Student: The target is a MerR-like DNA binding protein from Shinella: MANPSPPSGGCFTVPAWWTKPTFNLSEVSQFLGMPISTVSYWLTLARAAGLEVGDHSGNRTSYSCHTVFALSLLAKLRIRRVRINADVVVAAFGFAGLPGPRPVPCNGDWVVFDDDASLTVPAWLCWTAVRAWATKTHGTAHA

The starting nanobody, numbered sequentially along its chain, is: DVQLVESGGGLVQPGGSLRLSCAASESIYGILKIAWYRQGPGEQRELVAVISVALRITYADSVKGRFTISRDNAKNMVYLLMSNLRPEDTAVYYCNRLDQEPWGQGTQVTVSS

Co-folded model of the target and the binder:
């Protein structure tokens, strides 16, 4: 039996902890399967574009699942050898609902156009993977 | 899906100015590049200007220095400010995600004395 399809015509209900800064860069890098330097560079591009990402507390920075979801979209593009520049970072974060008033993941694919090419990112699968990962890490006690 | 609706066209004298608007039905942060195209009578549709989500811009040679494209991601708007208009700028102007179906109805710009 196939996995459940995304909700028709709507977005998933986000968990209460979706925007809570929870994960350090190492955890994010490990989940994404990307080098720390790569993820750090993407975050640098996001900050340079004026996006507020990460919560700085003392000598550490924590990232929300919302940010990890945006980064997971970039990871899918990187695997397909798309060059991740400032435009691509801003587009991924914007699709993910950053810097919008509230992050609301929507079902469906994200279609990225660059000149005469297009790529489809399975954003629904990215969202479900991030949610499943975060739930396993934190369990119900962290909800 | 995102719908892009053009407006702001009209009749203007040579040397005049006009600002076209492109309103999106949803967030345009997820759209890497948006462009203005134009199609004159009996002509092929041609690219006029491109603006990326990070506000990087490219213009066709025929409009450089006269047209200004801008993009307000927060308001889901793209604009084309046309200055020093010429009769050859007469066309239906379209806002689009880089030559992708579906196209909007466009907005007519007529430059005539």
């Amino acid at each position: 039996m196939a996995n459940p399809s995304p909700p028709s015509g709507g977005c998933f209900t986000v968990p209460a902890w979706w925007t809570k800064p929870t994960f350090n860069l190492s955890e994010v890098s490990q989940f994404l399967g990307m080098p720390i330097s790569t993820v750090s560079y993407w975050l640098t591009l996001a900050r340079a574009a004026g996006l507020e990402v990460g919560d700085h507390s003392g000598n550490r920075t924590s990232y929300s699942c919302h940010t990890v979801f945006a980064l997971s979209l970039l990871a899918k593009l990187r695997i397909r050898r798309v060059r991740i520049n400032a435009d691509v970072v801003v587009a991924a974060f914007g699709f993910a609902g950053l810097p919008g008033p509230r992050p609301v993941p929507c079902n469906g694919d994200w279609v990225v156009f660059d000149d005469d090419a297009s790529l489809t990112v399975p954003a629904w699968l990215c969202w479900t993977a991030v949610r499943a990962w975060a739930t396993k890490t934190h369990g119900t006690a962290h909800a | 899906d995102v719908q892009l609706v053009e407006s702001g066209g009209g009749l203007v004298q040579p040397g005049g100015s006009l600002r076209l608007s492109c309103a999106a039905s949803e967030s345009i942060y997820g759209i890497l590049k948006i462009a203005w195209y134009r199609q004159g009578p009996g002509e092929q549709r041609e690219l006029v200007a491109v603006i990326s989500v990070a506000l990087r811009i490219t213009y066709a040679d025929s409009v450089k220095g006269r047209f200004t494209i801008s993009r307000d991601n927060a308001k889901n708007m793209v604009y084309l400010l046309m200055s020093n208009l010429r009769p050859e700028d007469t066309a239906v102007y379209y806002c689009n995600r880089l030559d992708q179906e579906p196209w909007g109805q466009g907005t007519q710009v007529t430059v005539s004395s």

Tutor: Every structure and outcome here comes from computational prediction, and no binding has been measured.

Student: The first round makes Q100R in the nanobody's CDR3. What does it do?

Tutor: Q100 has no lasting contact with the target. With arginine, the modelled interaction gets stronger. R100 forms a salt bridge with target D114 and hydrogen-bonds to its backbone, while the binder's R97 also pairs with D114. A long, positive side chain probably suits this acidic loop. The mutation is kept.

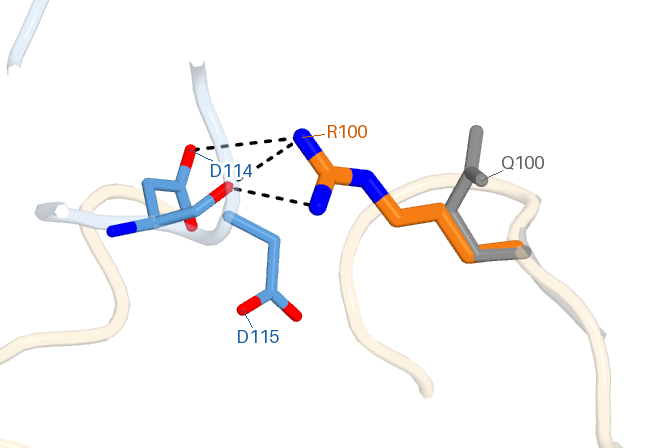
Q100R near target D114 and D115, with the old binder overlaid on the new pose, the old side chain gray, the new one orange and target residues blue. Each close-up shows one of several predicted models, with close polar atoms joined by dashes; some don't hold up in repeat predictions, and the text doesn't count them.

Student: What about Y29V and G30T in CDR1?

Tutor: Y29 lies against target V90, G94 and P99, and G30 makes a backbone hydrogen bond with target D114. The pair is predicted to boost binding, and both carry forward. V29 touches only G94, while T30 keeps the backbone bond and adds packing against target F95 and F113. The binder's A54 gains contact with V90, though R97 loses its salt bridge. Threonine may fill space that glycine leaves empty, but neither mutation can take the credit alone.

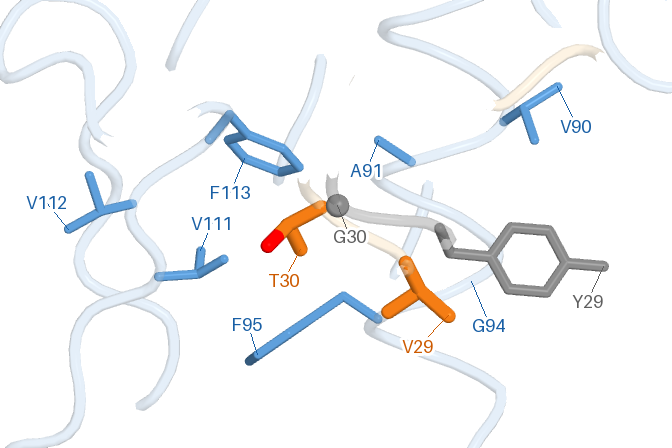
G30T and Y29V beside target V90, G94, F95 and F113.

Student: And K33S in CDR1 with R56K in CDR2?

Tutor: K33 only grazes target D87 and D114, and R56 has no regular partner. The modelled interaction gets much weaker, and no reliable binding arrangement emerges. Such faint contacts don't explain so large a loss, though removing a positive charge near acidic residues may contribute.

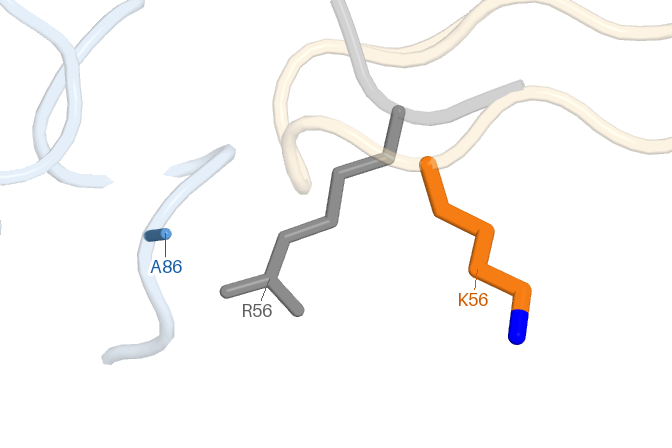
R56K near target A86, with the variant overlaid on the earlier design's pose.

Student: How does V53Y in CDR2 fare?

Tutor: V53 rests against D87 and V90 on a target helix. Tyrosine is predicted to diminish binding sharply, leaving the nanobody without a well-defined position. Its ring is probably too large to fit against the helix.

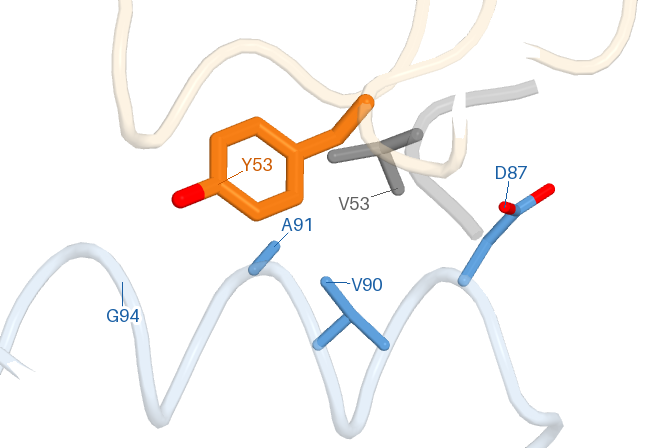
V53Y beside target D87, V90, A91 and G94.

Student: Suppose we combine V53T and T58E in CDR2 with L98K and D99N in CDR3.

Tutor: Of the old residues, only V53 consistently touches the target, at D87 and V90. The modelled interaction gets stronger, so all four join the best design so far. T53 keeps that packing and adds a hydrogen bond to the backbone of D87, while the other three make no lasting contact. In CDR1, T30 gains a bond to the backbone of target V112, and I31 now meets target D115, although A54 loses V90. Threonine offers a hydroxyl at about valine's size, a plausible benefit that this round doesn't isolate.

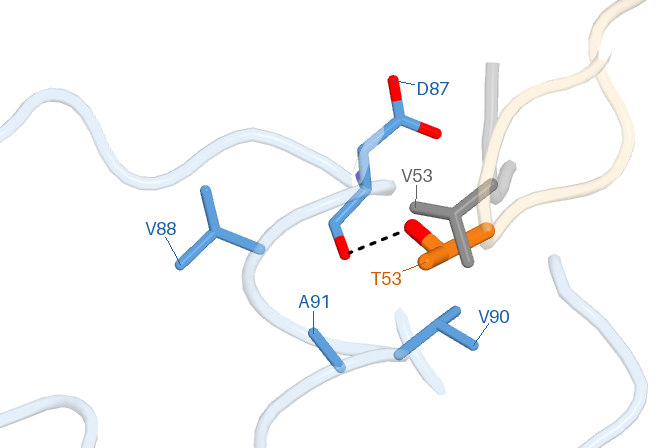
V53T beside target D87, V88, V90 and A91.

Student: What happens with T30N and I31N in CDR1?

Tutor: T30 nestles against target A91, F95 and F113 and bonds to the backbones of V112 and D114. I31 leans on target D114 and D115. The asparagines are predicted to diminish binding greatly, and the complex has no dependable arrangement. Polar amides probably replace that packing poorly, though either mutation could be responsible.

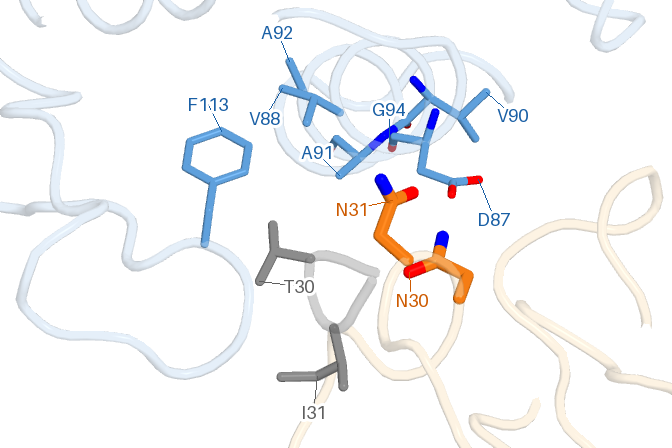
I31N and T30N near target A91, G94 and F113, with the variant overlaid on the earlier design's pose.

Student: What about A54R in CDR2?

Tutor: A54 sits against target A86 and D87, and its backbone hydrogen-bonds to D87. With arginine, the modelled interaction gets far weaker. R54 retains those contacts, so they don't explain the drop. Its bulk may be awkward here, and it forms no salt bridge despite the nearby aspartate.

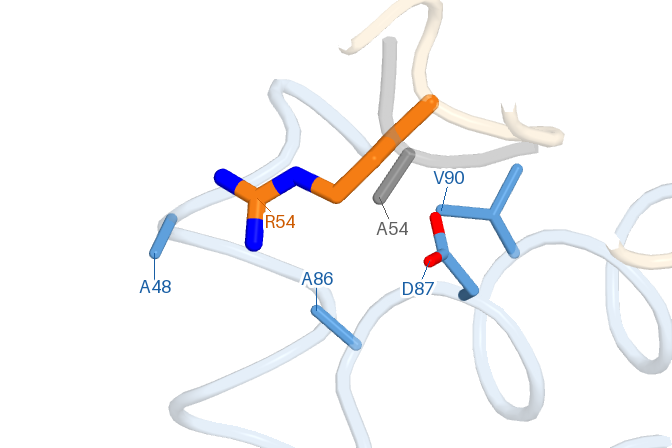
A54R near target A48, A86, D87 and V90.

Student: And K33R in CDR1 together with R97E in CDR3?

Tutor: K33 brushes target D87 and D114, while R97 by now has a salt bridge with target D115. Together the mutations are predicted to diminish binding severely, with no convincing placement for the nanobody. Glutamate facing an acidic loop is likely to be repelled, but the larger side chain at 33 could matter too.

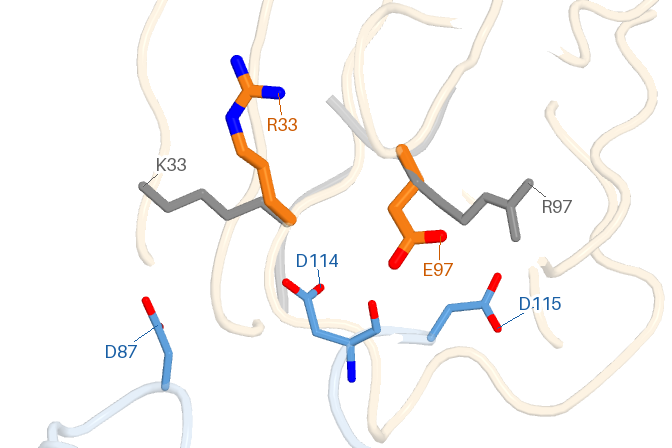
K33R and R97E near target D87, D114 and D115, with the variant overlaid on the earlier design's pose.

Student: What do I31G in CDR1 and S52R in CDR2 do?

Tutor: I31 contacts target D114 and D115, and S52 hydrogen-bonds to target D87. The modelled interaction gets much weaker, and the binder's position becomes uncertain. Glycine removes side-chain packing and may loosen CDR1, while arginine may crowd the space that serine occupies. Their effects can't be separated.

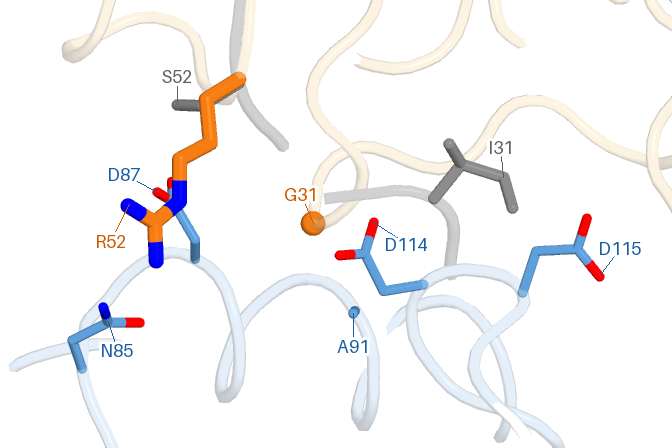
I31G and S52R near target D87, D114 and D115, with the variant overlaid on the earlier design's pose.

Student: How about S52P by itself?

Tutor: This again replaces the serine bonded to target D87. A large loss follows: proline is predicted to diminish binding and yields no trustworthy complex. It cannot donate a hydrogen bond, and its ring may distort CDR2.

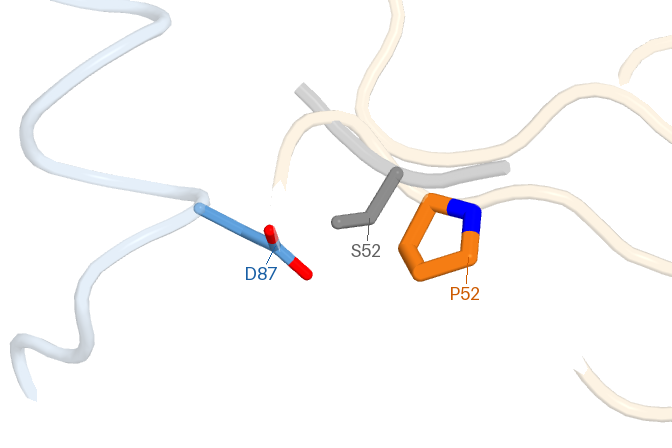
S52P beside target D87.

Student: Take S27E in CDR1, T53I and A54M in CDR2, and R97F in CDR3.

Tutor: S27 has no regular partner. T53 and A54 both bond to target D87 and pack along its helix, and R97 pairs with target D115. The modelled interaction gets far weaker, with no settled arrangement. Larger side chains at 53 and 54 may crowd the helix, in keeping with V53Y and A54R, but no single mutation can be blamed.

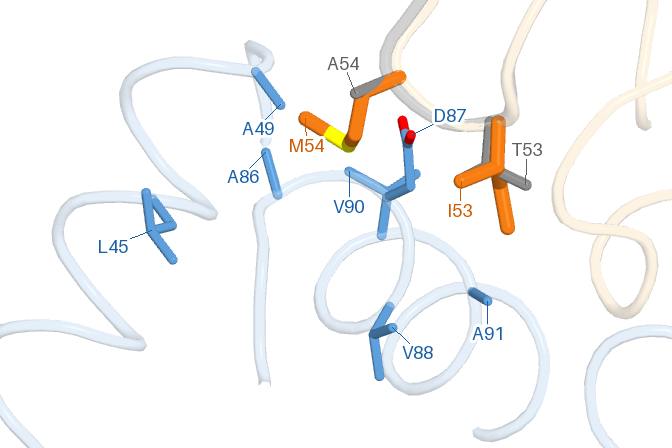
A54M and T53I near target A86, D87, V90 and A91, with the variant overlaid on the earlier design's pose.

Student: What does S52N give?

Tutor: S52's contact is still its hydrogen bond to target D87. Asparagine is predicted to diminish binding markedly. Yet N52 also bonds to D87, and packs against it too, so the contacts alone don't account for this. Given the arginine and proline results, the site probably needs serine's small size and particular geometry.

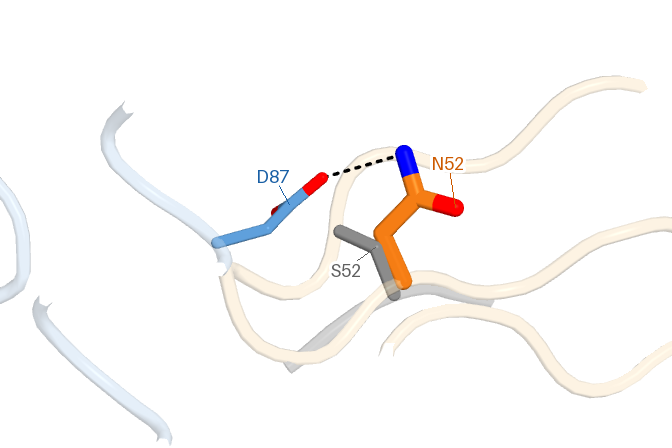
S52N beside target D87.

Student: And V29Y in CDR1 with A54G in CDR2?

Tutor: V29 touches target G94, while A54 packs against target A86 and D87 and bonds to D87 through its backbone. Here the modelled interaction gets much weaker. Y29 still meets G94, and G54 keeps the backbone bond but loses the packing. The binder's T30 also loses its bond to target V112, and I31 comes away from D114 and D115. Tyrosine may displace CDR1, and alanine's methyl group may be missed.

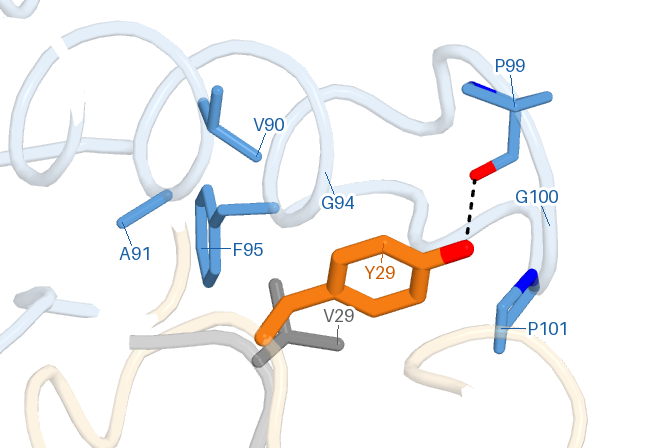
V29Y near target V90, G94, F95 and P99.

Student: What if V29Y comes with R100Q in CDR3?

Tutor: V29 rests on target G94. R100 now bonds to the backbones of target D114 and D115 and has a salt bridge with D115. This pair is predicted to diminish binding, though less than the previous pair. Y29 touches G94, Q100 has no lasting contact, and the same T30 and I31 contacts disappear. That repetition suggests tyrosine disturbs CDR1, while losing the arginine probably adds a cost, as the first round implies.

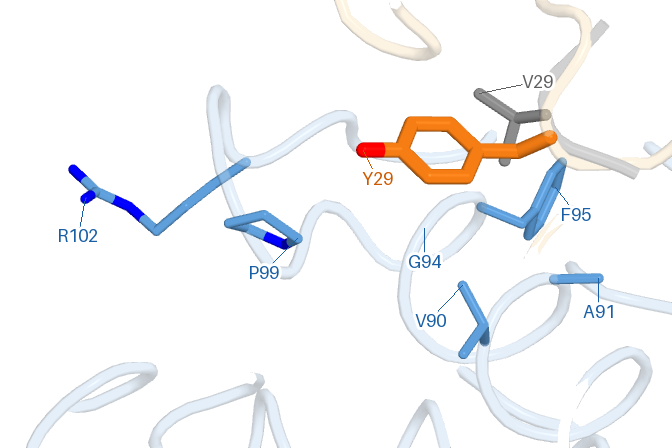
V29Y near target V90, G94, F95, P99 and R102.

Student: What about I31V in CDR1, R56S in CDR2, and R97F and R100K in CDR3?

Tutor: I31 lies against target D114 and D115, R56 skims target D87, and R97 and R100 both form salt bridges with D115. The modelled interaction stays about the same, so the best design so far stands. V31 only grazes D114, and S56 and K100 have no regular partners. However, F97 packs against D114 and D115, and the binder's K98 now touches D115 and bonds to its backbone. These gains may offset the lost salt bridges.

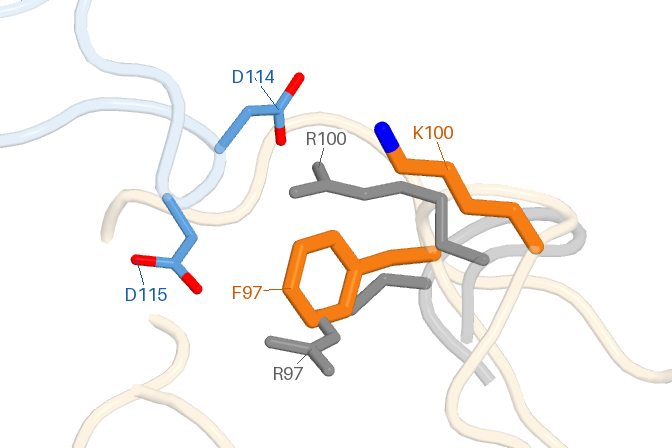
R97F and R100K beside target D114 and D115.

Student: Which design comes out best overall?

Tutor: The one from round five, carrying Y29V, G30T, V53T, T58E, L98K, D99N and Q100R. It is predicted to bind far more strongly than the start, with moderate confidence in its interface. Its sequence is: DVQLVESGGGLVQPGGSLRLSCAASESIVTILKIAWYRQGPGEQRELVAVISTALRIEYADSVKGRFTISRDNAKNMVYLLMSNLRPEDTAVYYCNRKNREPWGQGTQVTVSS

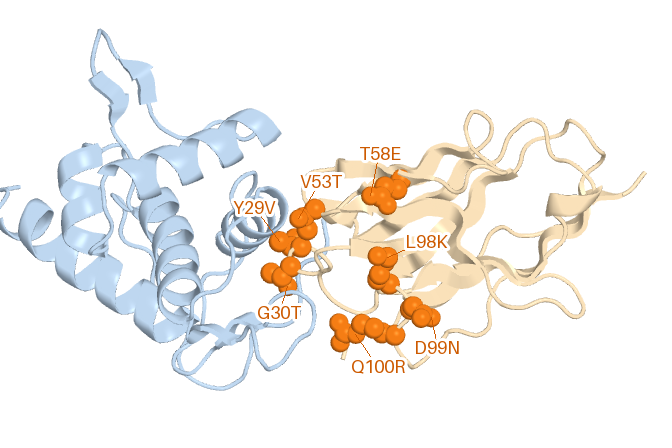
The whole final complex, with the target pale blue, the binder pale orange and side chains that differ from the start as orange spheres.

Student: So what does this target want from a binder?

Tutor: The predictions favor compact side chains against the target's helical surface around D87, V90 and A91. In CDR2, that means serine at 52, threonine or valine at 53, and alanine at 54, with hydrogen bonds to D87.

In CDR1, they favor valine over tyrosine at 29, threonine at 30 against target F95 and F113, and a branched, nonpolar residue at 31. The binder's L32, never mutated, spans target D87, V88 and D114.

At the target's acidic D114 and D115, arginines at binder positions 97 and 100 work well, although packing and backbone bonds appear able to substitute. The predictions argue against bulky residues at 52 through 54 and proline at 52. Less certainly, because those mutations come in pairs, they discourage asparagines at 30 and 31, glycine at 31 or 54, replacing K33, and a negative charge at 97.